# Substitutions in a nanobody against a bacterial ester cyclase

A glutamate on a helix of this bacterial ester cyclase stood out in the binding site, meeting both a tyrosine and an arginine of the starting nanobody. All structures and binding effects here were computed, and none was tested experimentally.

Target: MGGLPDVVHLSQRQAADVPSPTIHEWRPEMSTETNKQIARSFLQSVDDLDFEAWRATAAPDLVASANGGEVMNREEFEGMVRGITGAFSNGRHIIESQVAEGDRVATRLTWTALHTGEFNGVPASNRPVRVCGDSFDRIENGKVMEHHAQFDAMGMMVQIGAVPVPG

Starting nanobody: QVQLVESGGGLVQAGGSLRLSCAASGFTVSTNNMYWYRQAPGKEREWVAAIRASGGSTRYADSVKGRFTISRDNAKNTVYLQMNSLKPEDTAVYYCNVARKDDDGTFRQYWGQGTQVTVSA

A model of the two together, with the target as the first chain:
């Protein structure tokens, strides 16, 4: 079944062919549905500030990014998330739709929260926010190995009163 | 081809020091985030230190802050981990790591073979 991927990350080595004693047990559709669930759990575990549960879904060698920024490892990304949850309370990730193929999951979501702490130099506004976003994930060995998020950062800043409404 | 080769591990007494090296080829260390990880027997591999491409800023796990220093030598395409005030709990295989985007857009993790550090009481 699912391989032990540490060996397959050696770029100069040809992966050894491993006999599969249970090929007839492959069910790609069930694997993609499990991958969707893992991606949802990765996002939604943060809603209850359950970082132990979050780390259970996040690979130790996670590669993550947000809005085209520099990639982060798991610990760097957790630091960013904790900064966000320190500035916004009652966060909820509402899953709008998901598609999956192979080990990839794309998730469309809406994040809602209340701006109750300082964020990027902006004092708490106590305003609600509703931020649309998408994430593109790669699942490996039952955990999120790659996570790339794109979300409406300008809309969020407008909603908390940090940036004027265009036009 | 991306290759990472760690060296400098060994046996050292508690309170001692070691400097690990990671010689990189197939990419430029100064334009990539570079990481050190470690793995003790029976434990999950854990992050130790990072040096970021942008600005060269450094980050450390809480367990090593103030004792370990990551640095790089761009001319030698090499990353270092200076380990001071070593403790028995620092005993582990130490790995150098980079994540890079493949031609198909997938980020791939690259690891060296590791170098053993053993800290005796």
């Amino acid at each position: 079944m699912g391989g032990l991927p540490d060996v397959v990350h050696l770029s100069q080595r040809q992966a050894a062919d491993v006999p599969s004693p249970t090929i007839h047990e492959w069910r790609p559709e069930m694997s993609t549905e499990t991958n969707k669930q893992i991606a949802r759990s990765f996002l939604q575990s943060v809603d209850d500030l359950d970082f132990e549960a979050w780390r259970a879904t996040a690979a130790p060698d996670l590669v993550a990014s947000a809005n085209g920024g520099e990639v982060m490892n798991r610990e760097e990304f957790e630091g960013m998330v904790r900064g966000i949850t320190g500035a916004f309370s009652n966060g909820r990730h509402i899953i709008e739709s998901q598609v999956a193929e192979g080990d990839r999951v794309a998730t469309r979501l809406t994040w809602t929260a209340l701006h109750t702490g300082e964020f990027n130099g902006v004092p708490a506004s106590n305003r609600p926010v509703r931020v649309c976003g998408d994430s593109f994930d790669r699942i490996e060995n039952g955990k999120v190995m790659e996570h790339h998020a794109q979300f409406d950062a300008m809309g969020m800043m407008v909603q908390i009163g940090a940036v004027p409404v265009p036009g | 081809q991306v290759q990472l080769v760690e060296s400098g591990g060994g046996l050292v007494q508690a309170g001692g020091s070691l400097r690990l090296s990671c010689a990189a080829s197939g990419f430029t260390v100064s334009t990539n985030n570079m990481y050190w990880y470690r793995q003790a027997p029976g434990k999950e591999r854990e992050w130790v230190a990072a040096i970021r491409a942008s600005g060269g800023s450094t980050r450390y796990a809480d367990s090593v802050k103030g004792r370990f220093t990551i640095s790089r030598d761009n001319a030698k395409n090499t990353v270092y981990l200076q380990m001071n005030s070593l403790k028995p709990e620092d005993t582990a295989v130490y790995y150098c790591n980079v994540a890079r985007k493949d031609d198909d857009g997938t980020f791939r993790q690259y690891w060296g073979q590791g170098t053993q550090v053993t800290v005796s009481a």

Numbering is sequential along each chain, with no antibody scheme. That glutamate, target Glu76, hydrogen-bonded to binder Tyr35, while binder Arg52 formed salt bridges with it and target Glu70. In CDR3, Phe107 rested against target Val63, Val71, Glu146 and His148.

## Trial 1: Phe107 to Tyr, Gln109 to Asn

Changing Phe107 to Tyr and Gln109 to Asn likely made the nanobody a tighter binder. Tyr107 kept the old ring's contacts. The shorter Asn109 left target Val63 but still hydrogen-bonded to the target's Asp61 backbone, and binder Arg59 settled against target Glu76. Neither substitution could be credited alone, and both entered the running best.

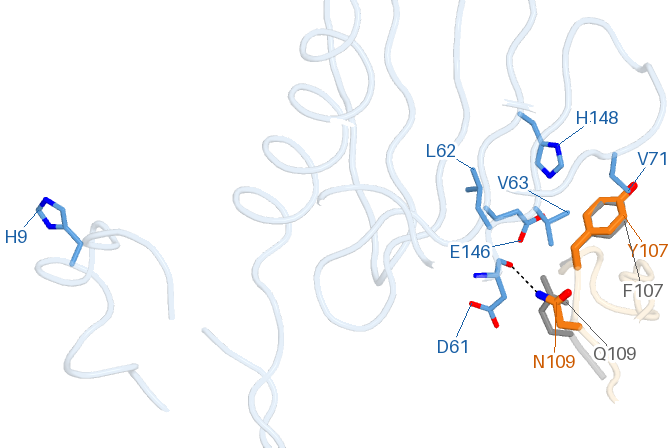
Phe107 to Tyr and Gln109 to Asn near target Asp61, Val63 and His148, with old side chains gray, new ones orange and target residues blue. Each close-up shows one of several predicted models, with close polar atoms joined by dashes; the discussion ignores those that don't recur across predictions.

## Trial 2: Ala99 to Ile

Ala99 to Ile was predicted to benefit binding. This CDR3 alanine had only grazed target Val63, whereas isoleucine packed against Val63, Val71 and Asn73, probably filling a largely hydrophobic gap. It was carried forward.

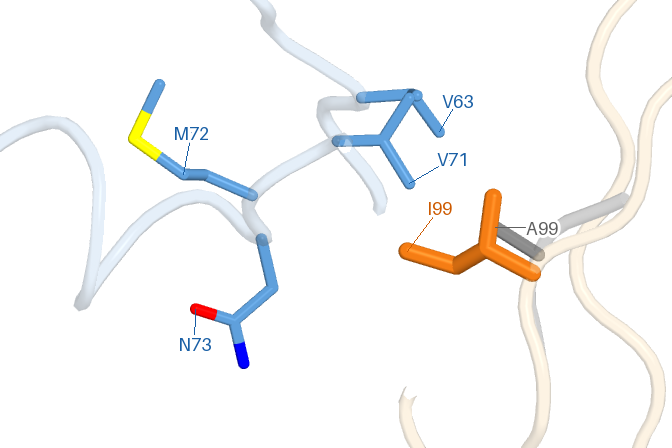
Ala99 to Ile beside target Val63, Val71 and Asn73.

## Trial 3: Tyr35 to Phe, Tyr107 to Leu

For Tyr35 to Phe with Tyr107 to Leu, the prediction was a large loss of affinity. Without its hydroxyl, CDR1 position 35 lost the hydrogen bond to target Glu76, and Leu107 no longer packed against target Val71 or His148. Either loss could have mattered, and the pair was dropped.

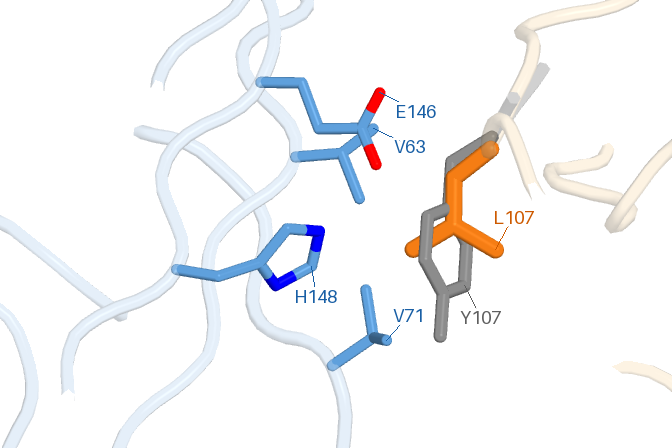
Tyr107 to Leu beside target Val71 and His148.

## Trial 4: Asn33 to Phe, Ala50 to Val

Asn33 to Phe with Ala50 to Val sharply lowered predicted affinity. In CDR1, Phe33 lay against target Glu70 but could not replace asparagine's hydrogen bond to the target's Val71 backbone. CDR2 position 50 only brushed target Glu76 either way. Neither substitution was kept.

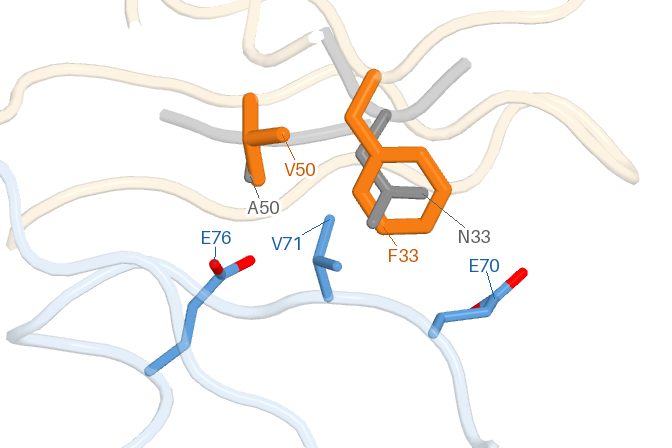
Asn33 to Phe and Ala50 to Val near target Glu70, Val71 and Glu76.

## Trial 5: Arg59 to Tyr, Tyr107 to Ser

With Arg59 to Tyr and Tyr107 to Ser, modelled binding was badly compromised. CDR2 position 59 lost its hold on target Glu76. Ser107 added a hydrogen bond to target Glu146 but gave up Val71 and His148. The new bond apparently could not repay the combined loss of packing, and the running best stood.

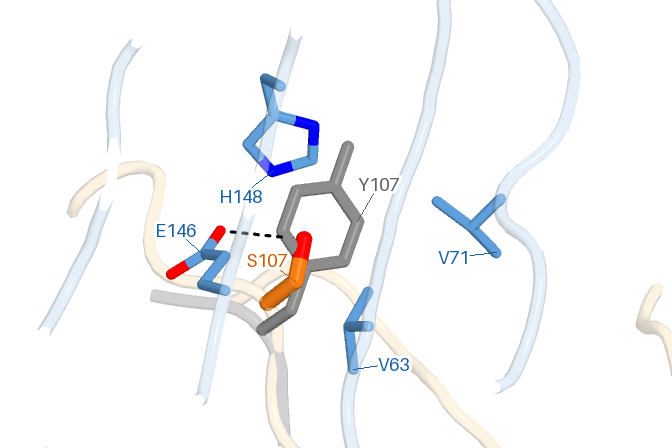
Tyr107 to Ser beside target Val71, Glu146 and His148.

## Trial 6: Tyr35 to Ile, Tyr107 to Leu

Tyr35 to Ile with Tyr107 to Leu greatly weakened computed binding. Ile35 lost target Glu76, and Leu107 packed only against target Val63. These aliphatic side chains seemed too short to replace the rings, and both were discarded.

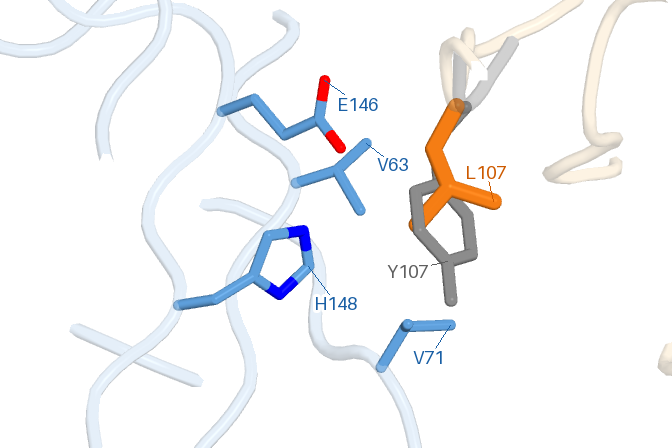
Tyr107 to Leu near target Val63 and Glu146.

## Trial 7: Ile99 to Ala, Thr106 to Ser

Ile99 to Ala with Thr106 to Ser likely gave a looser binder than the running best. Ser106 preserved the CDR3 hydrogen bond to target Arg104, while Ala99 surrendered the packing gained in trial 2, making that reversal the likelier cause. Neither was retained.

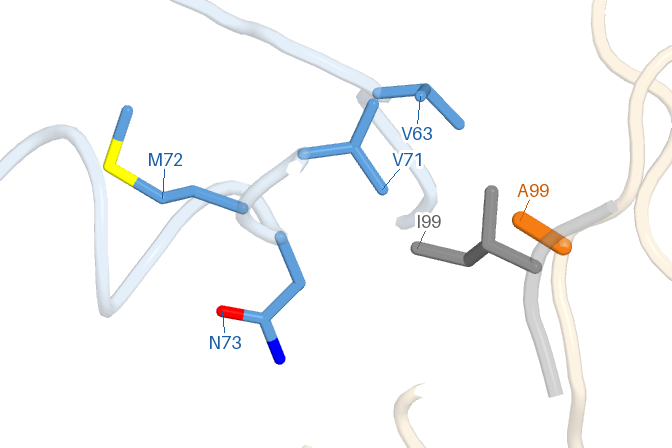
Ile99 to Ala beside target Val63, Val71 and Asn73.

## Trial 8: Tyr35 to Arg, Ser54 to Lys

Tyr35 to Arg with Ser54 to Lys was predicted to be detrimental. Arg35 formed a salt bridge with target Glu76 and bonded to the Val71 backbone, but lacked tyrosine's packing. In CDR2, Lys54 lost the backbone hydrogen bond to target Glu70. The pair was set aside.

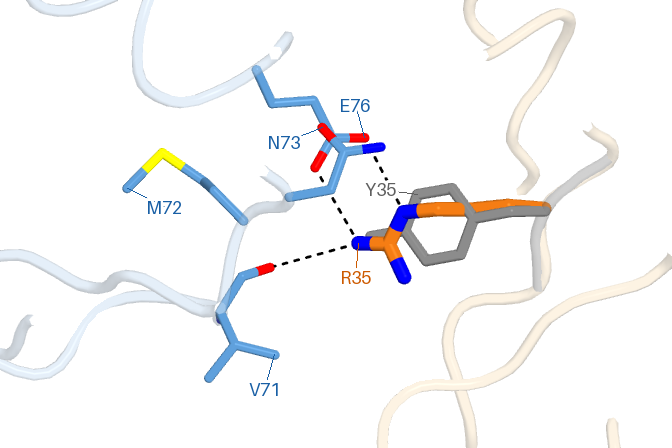
Tyr35 to Arg near target Val71 and Glu76, with the old binder overlaid on the new pose.

## Trial 9: Asn33 to Asp, Tyr35 to Asn

The predicted outcome of Asn33 to Asp with Tyr35 to Asn was a large drop in affinity. Asp33 lost the bond to the target's Val71 backbone, plausibly because a carboxylate cannot donate a hydrogen bond. The small Asn35 found no lasting target contact. Both were rejected.

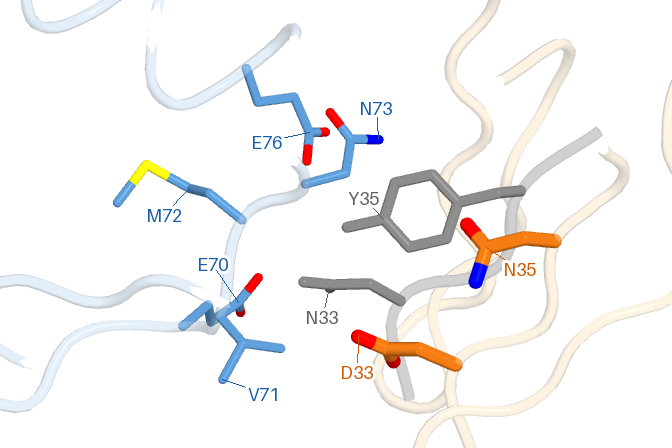
Asn33 to Asp and Tyr35 to Asn near target Val71, Asn73 and Glu76.

## Trial 10: Asn33 to Tyr, Arg52 to Pro

Asn33 to Tyr with Arg52 to Pro cut modelled affinity steeply. Tyr33 rested on target Val71 without bonding to its backbone, and proline removed the CDR2 salt bridge to target Glu70. The running best was unchanged.

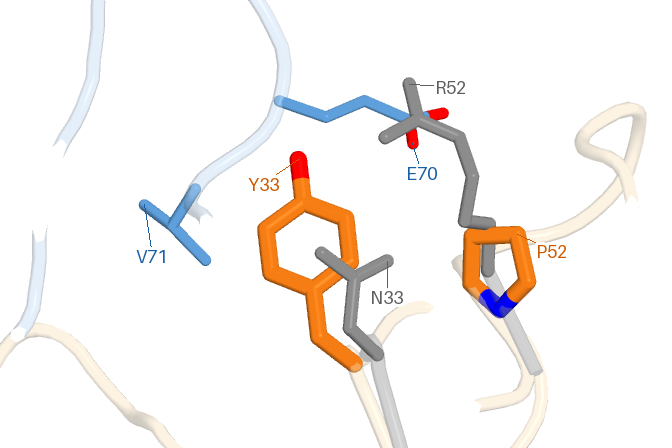
Asn33 to Tyr and Arg52 to Pro near target Glu70 and Val71, with the old binder overlaid on the new pose.

## Trial 11: Tyr35 to Lys

With Tyr35 to Lys alone, binding was expected to suffer severely. Lysine only skimmed target Asn73 and Glu76, and binder Asn33, Ser54 and Ile99 lost contacts too. The tyrosine, which stayed, apparently helped seat the surrounding interface.

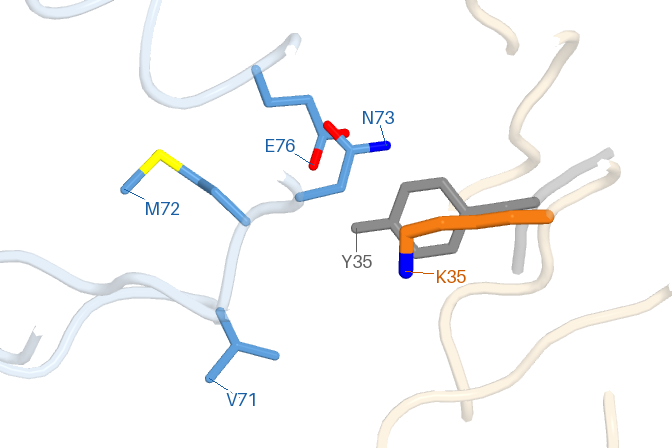
Tyr35 to Lys beside target Asn73 and Glu76.

## Trial 12: Arg52 to Tyr

Arg52 to Tyr weakened predicted binding. Tyrosine packed against and hydrogen-bonded to target Glu76, but the salt bridge to target Glu70 disappeared. A positive charge probably suited this acidic patch better, and Arg52 remained.

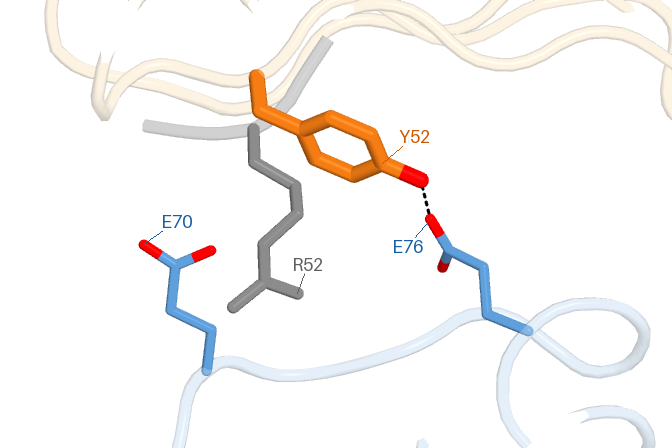
Arg52 to Tyr near target Glu70 and Glu76.

## Trial 13: Tyr35 to Lys, Arg52 to Lys

Tyr35 to Lys with Arg52 to Lys likely made a far looser binder. The lysines formed salt bridges with target Glu76 and Glu70, respectively, yet tyrosine's packing was gone. As in trial 8, charge pairing seemed a poor replacement for the ring. Neither was adopted.

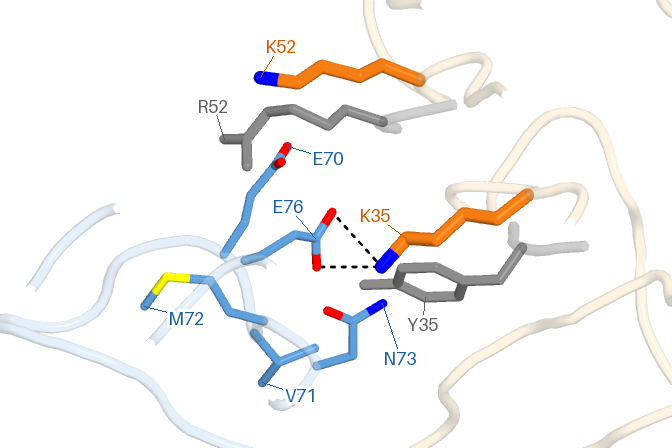
Tyr35 to Lys and Arg52 to Lys near target Glu70 and Glu76.

## Trial 14: Asn33 to Arg, Tyr107 to Lys

Asn33 to Arg with Tyr107 to Lys was predicted to be highly detrimental. Arg33 traded the bond to the target's Val71 backbone for salt bridges with Glu70 and Glu76. Lys107 kept much of the ring's packing, though a charge beside the target's valines may have been costly. Both were dropped.

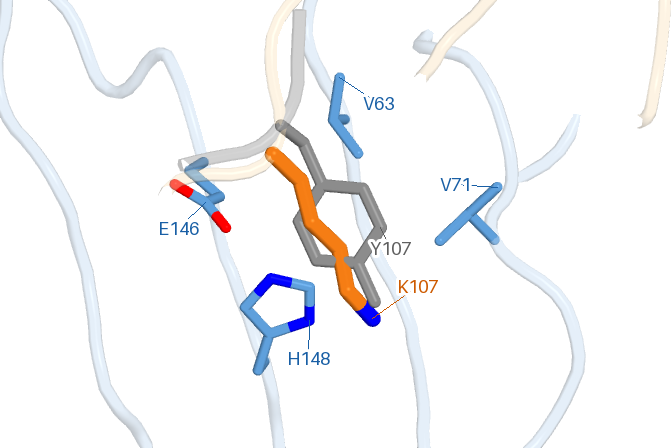
Tyr107 to Lys beside target Val63, Val71 and His148.

## Trial 15: Thr106 to Val, Asn109 to His

For Thr106 to Val with Asn109 to His, the prediction was a gain of affinity. Val106 lost the hydrogen bond to target Arg104, while His109 engaged target Asp61 as asparagine had. The contacts did not explain the gain. Both CDR3 substitutions joined the running best.

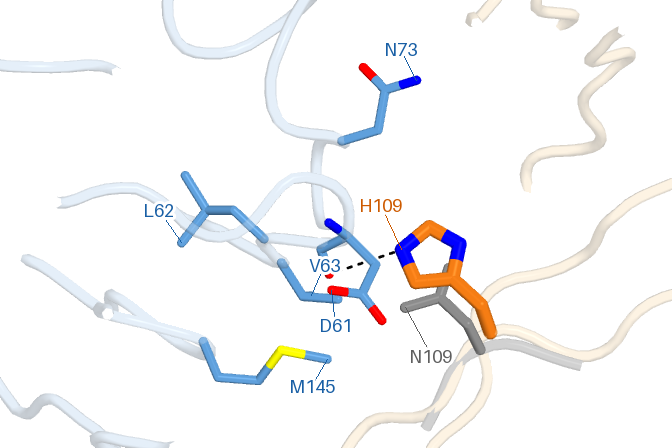
Asn109 to His beside target Asp61 and Val63.

## Trial 16: Ser54 to Ala, Ile99 to Leu

Ser54 to Ala with Ile99 to Leu lowered computed affinity. Ala54 still bonded through its backbone to target Glu70, whereas Leu99 kept the target's valines but lost Asn73. The pair was not kept.

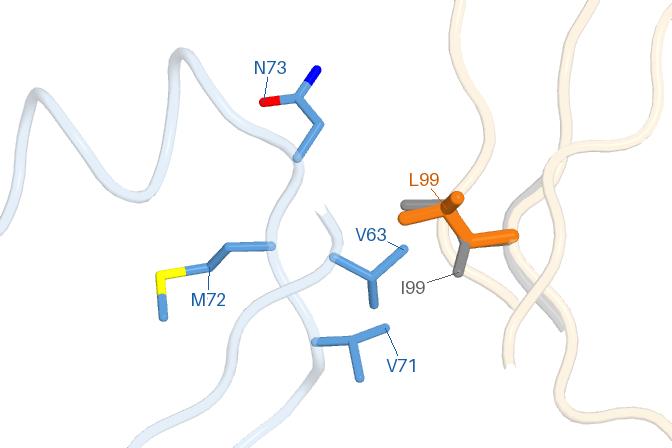
Ile99 to Leu near target Val63, Val71 and Asn73.

## Trial 17: Ile99 to Leu

With Ile99 to Leu alone, modelled binding was also compromised. Packing against target Asn73 again vanished. Since the two side chains are isomers, branching position probably mattered, and isoleucine stayed.

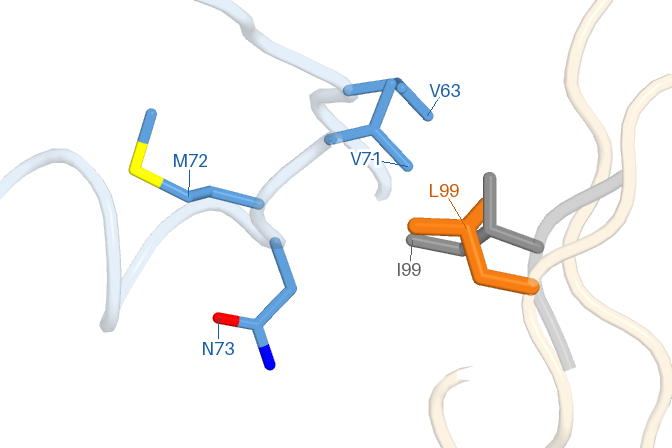
Ile99 to Leu beside target Val71, Met72 and Asn73.

## Trial 18: Ala53 to Tyr, Ile99 to Tyr

Ala53 to Tyr with Ile99 to Tyr greatly weakened predicted binding. Tyr53 in CDR2 gained packing against target Glu70, but Tyr99 lost target Val71, perhaps fitting poorly in isoleucine's space. Neither was carried forward.

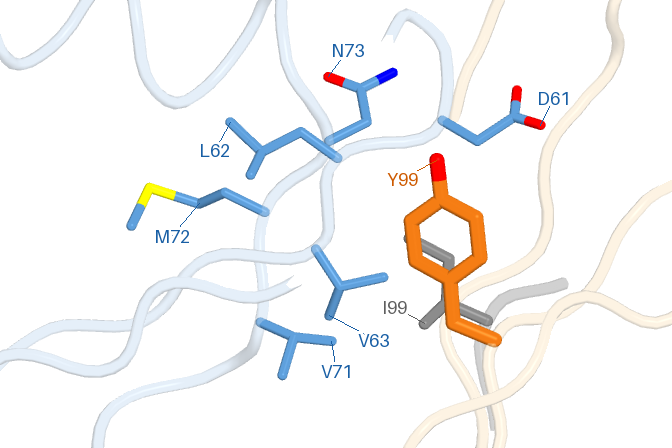
Ile99 to Tyr near target Val63, Val71 and Asn73.

## The final design and what the predictions favored

The best design came from trial 15 and carried Ala99 to Ile, Thr106 to Val, Phe107 to Tyr and Gln109 to His. It was predicted to bind far better than the start, with a confidently modelled interface.

Final nanobody: QVQLVESGGGLVQAGGSLRLSCAASGFTVSTNNMYWYRQAPGKEREWVAAIRASGGSTRYADSVKGRFTISRDNAKNTVYLQMNSLKPEDTAVYYCNVIRKDDDGVYRHYWGQGTQVTVSA

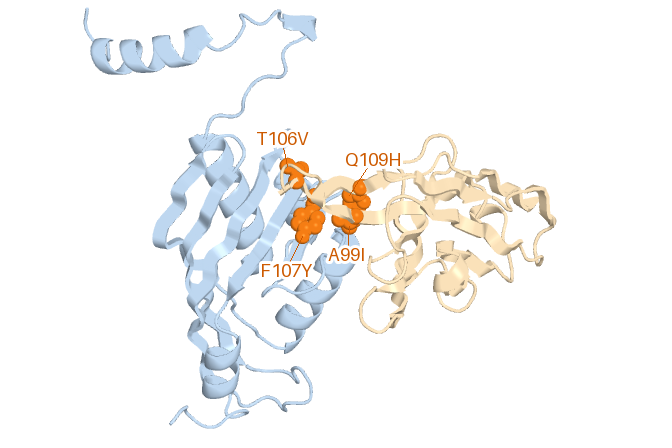
The final complex, with the target pale blue, the binder pale orange and side chains that differ from the start as orange spheres.

Against target Val63 and Val71, the predictions favored isoleucine at binder position 99 and an aromatic ring at 107, although that ring was only ever removed alongside another substitution. Along target Glu70 to Glu76, they favored binder Tyr35 for packing plus a hydrogen bond, Arg52 for salt bridges and, less certainly, Asn33 for its bond to the target backbone. Binder Val106 and His109 were supported only as a pair.

The predictions argued against alanine or leucine at 99, against replacing Tyr35, and against giving up close packing or backbone hydrogen bonds for extra salt bridges, even on this acidic surface.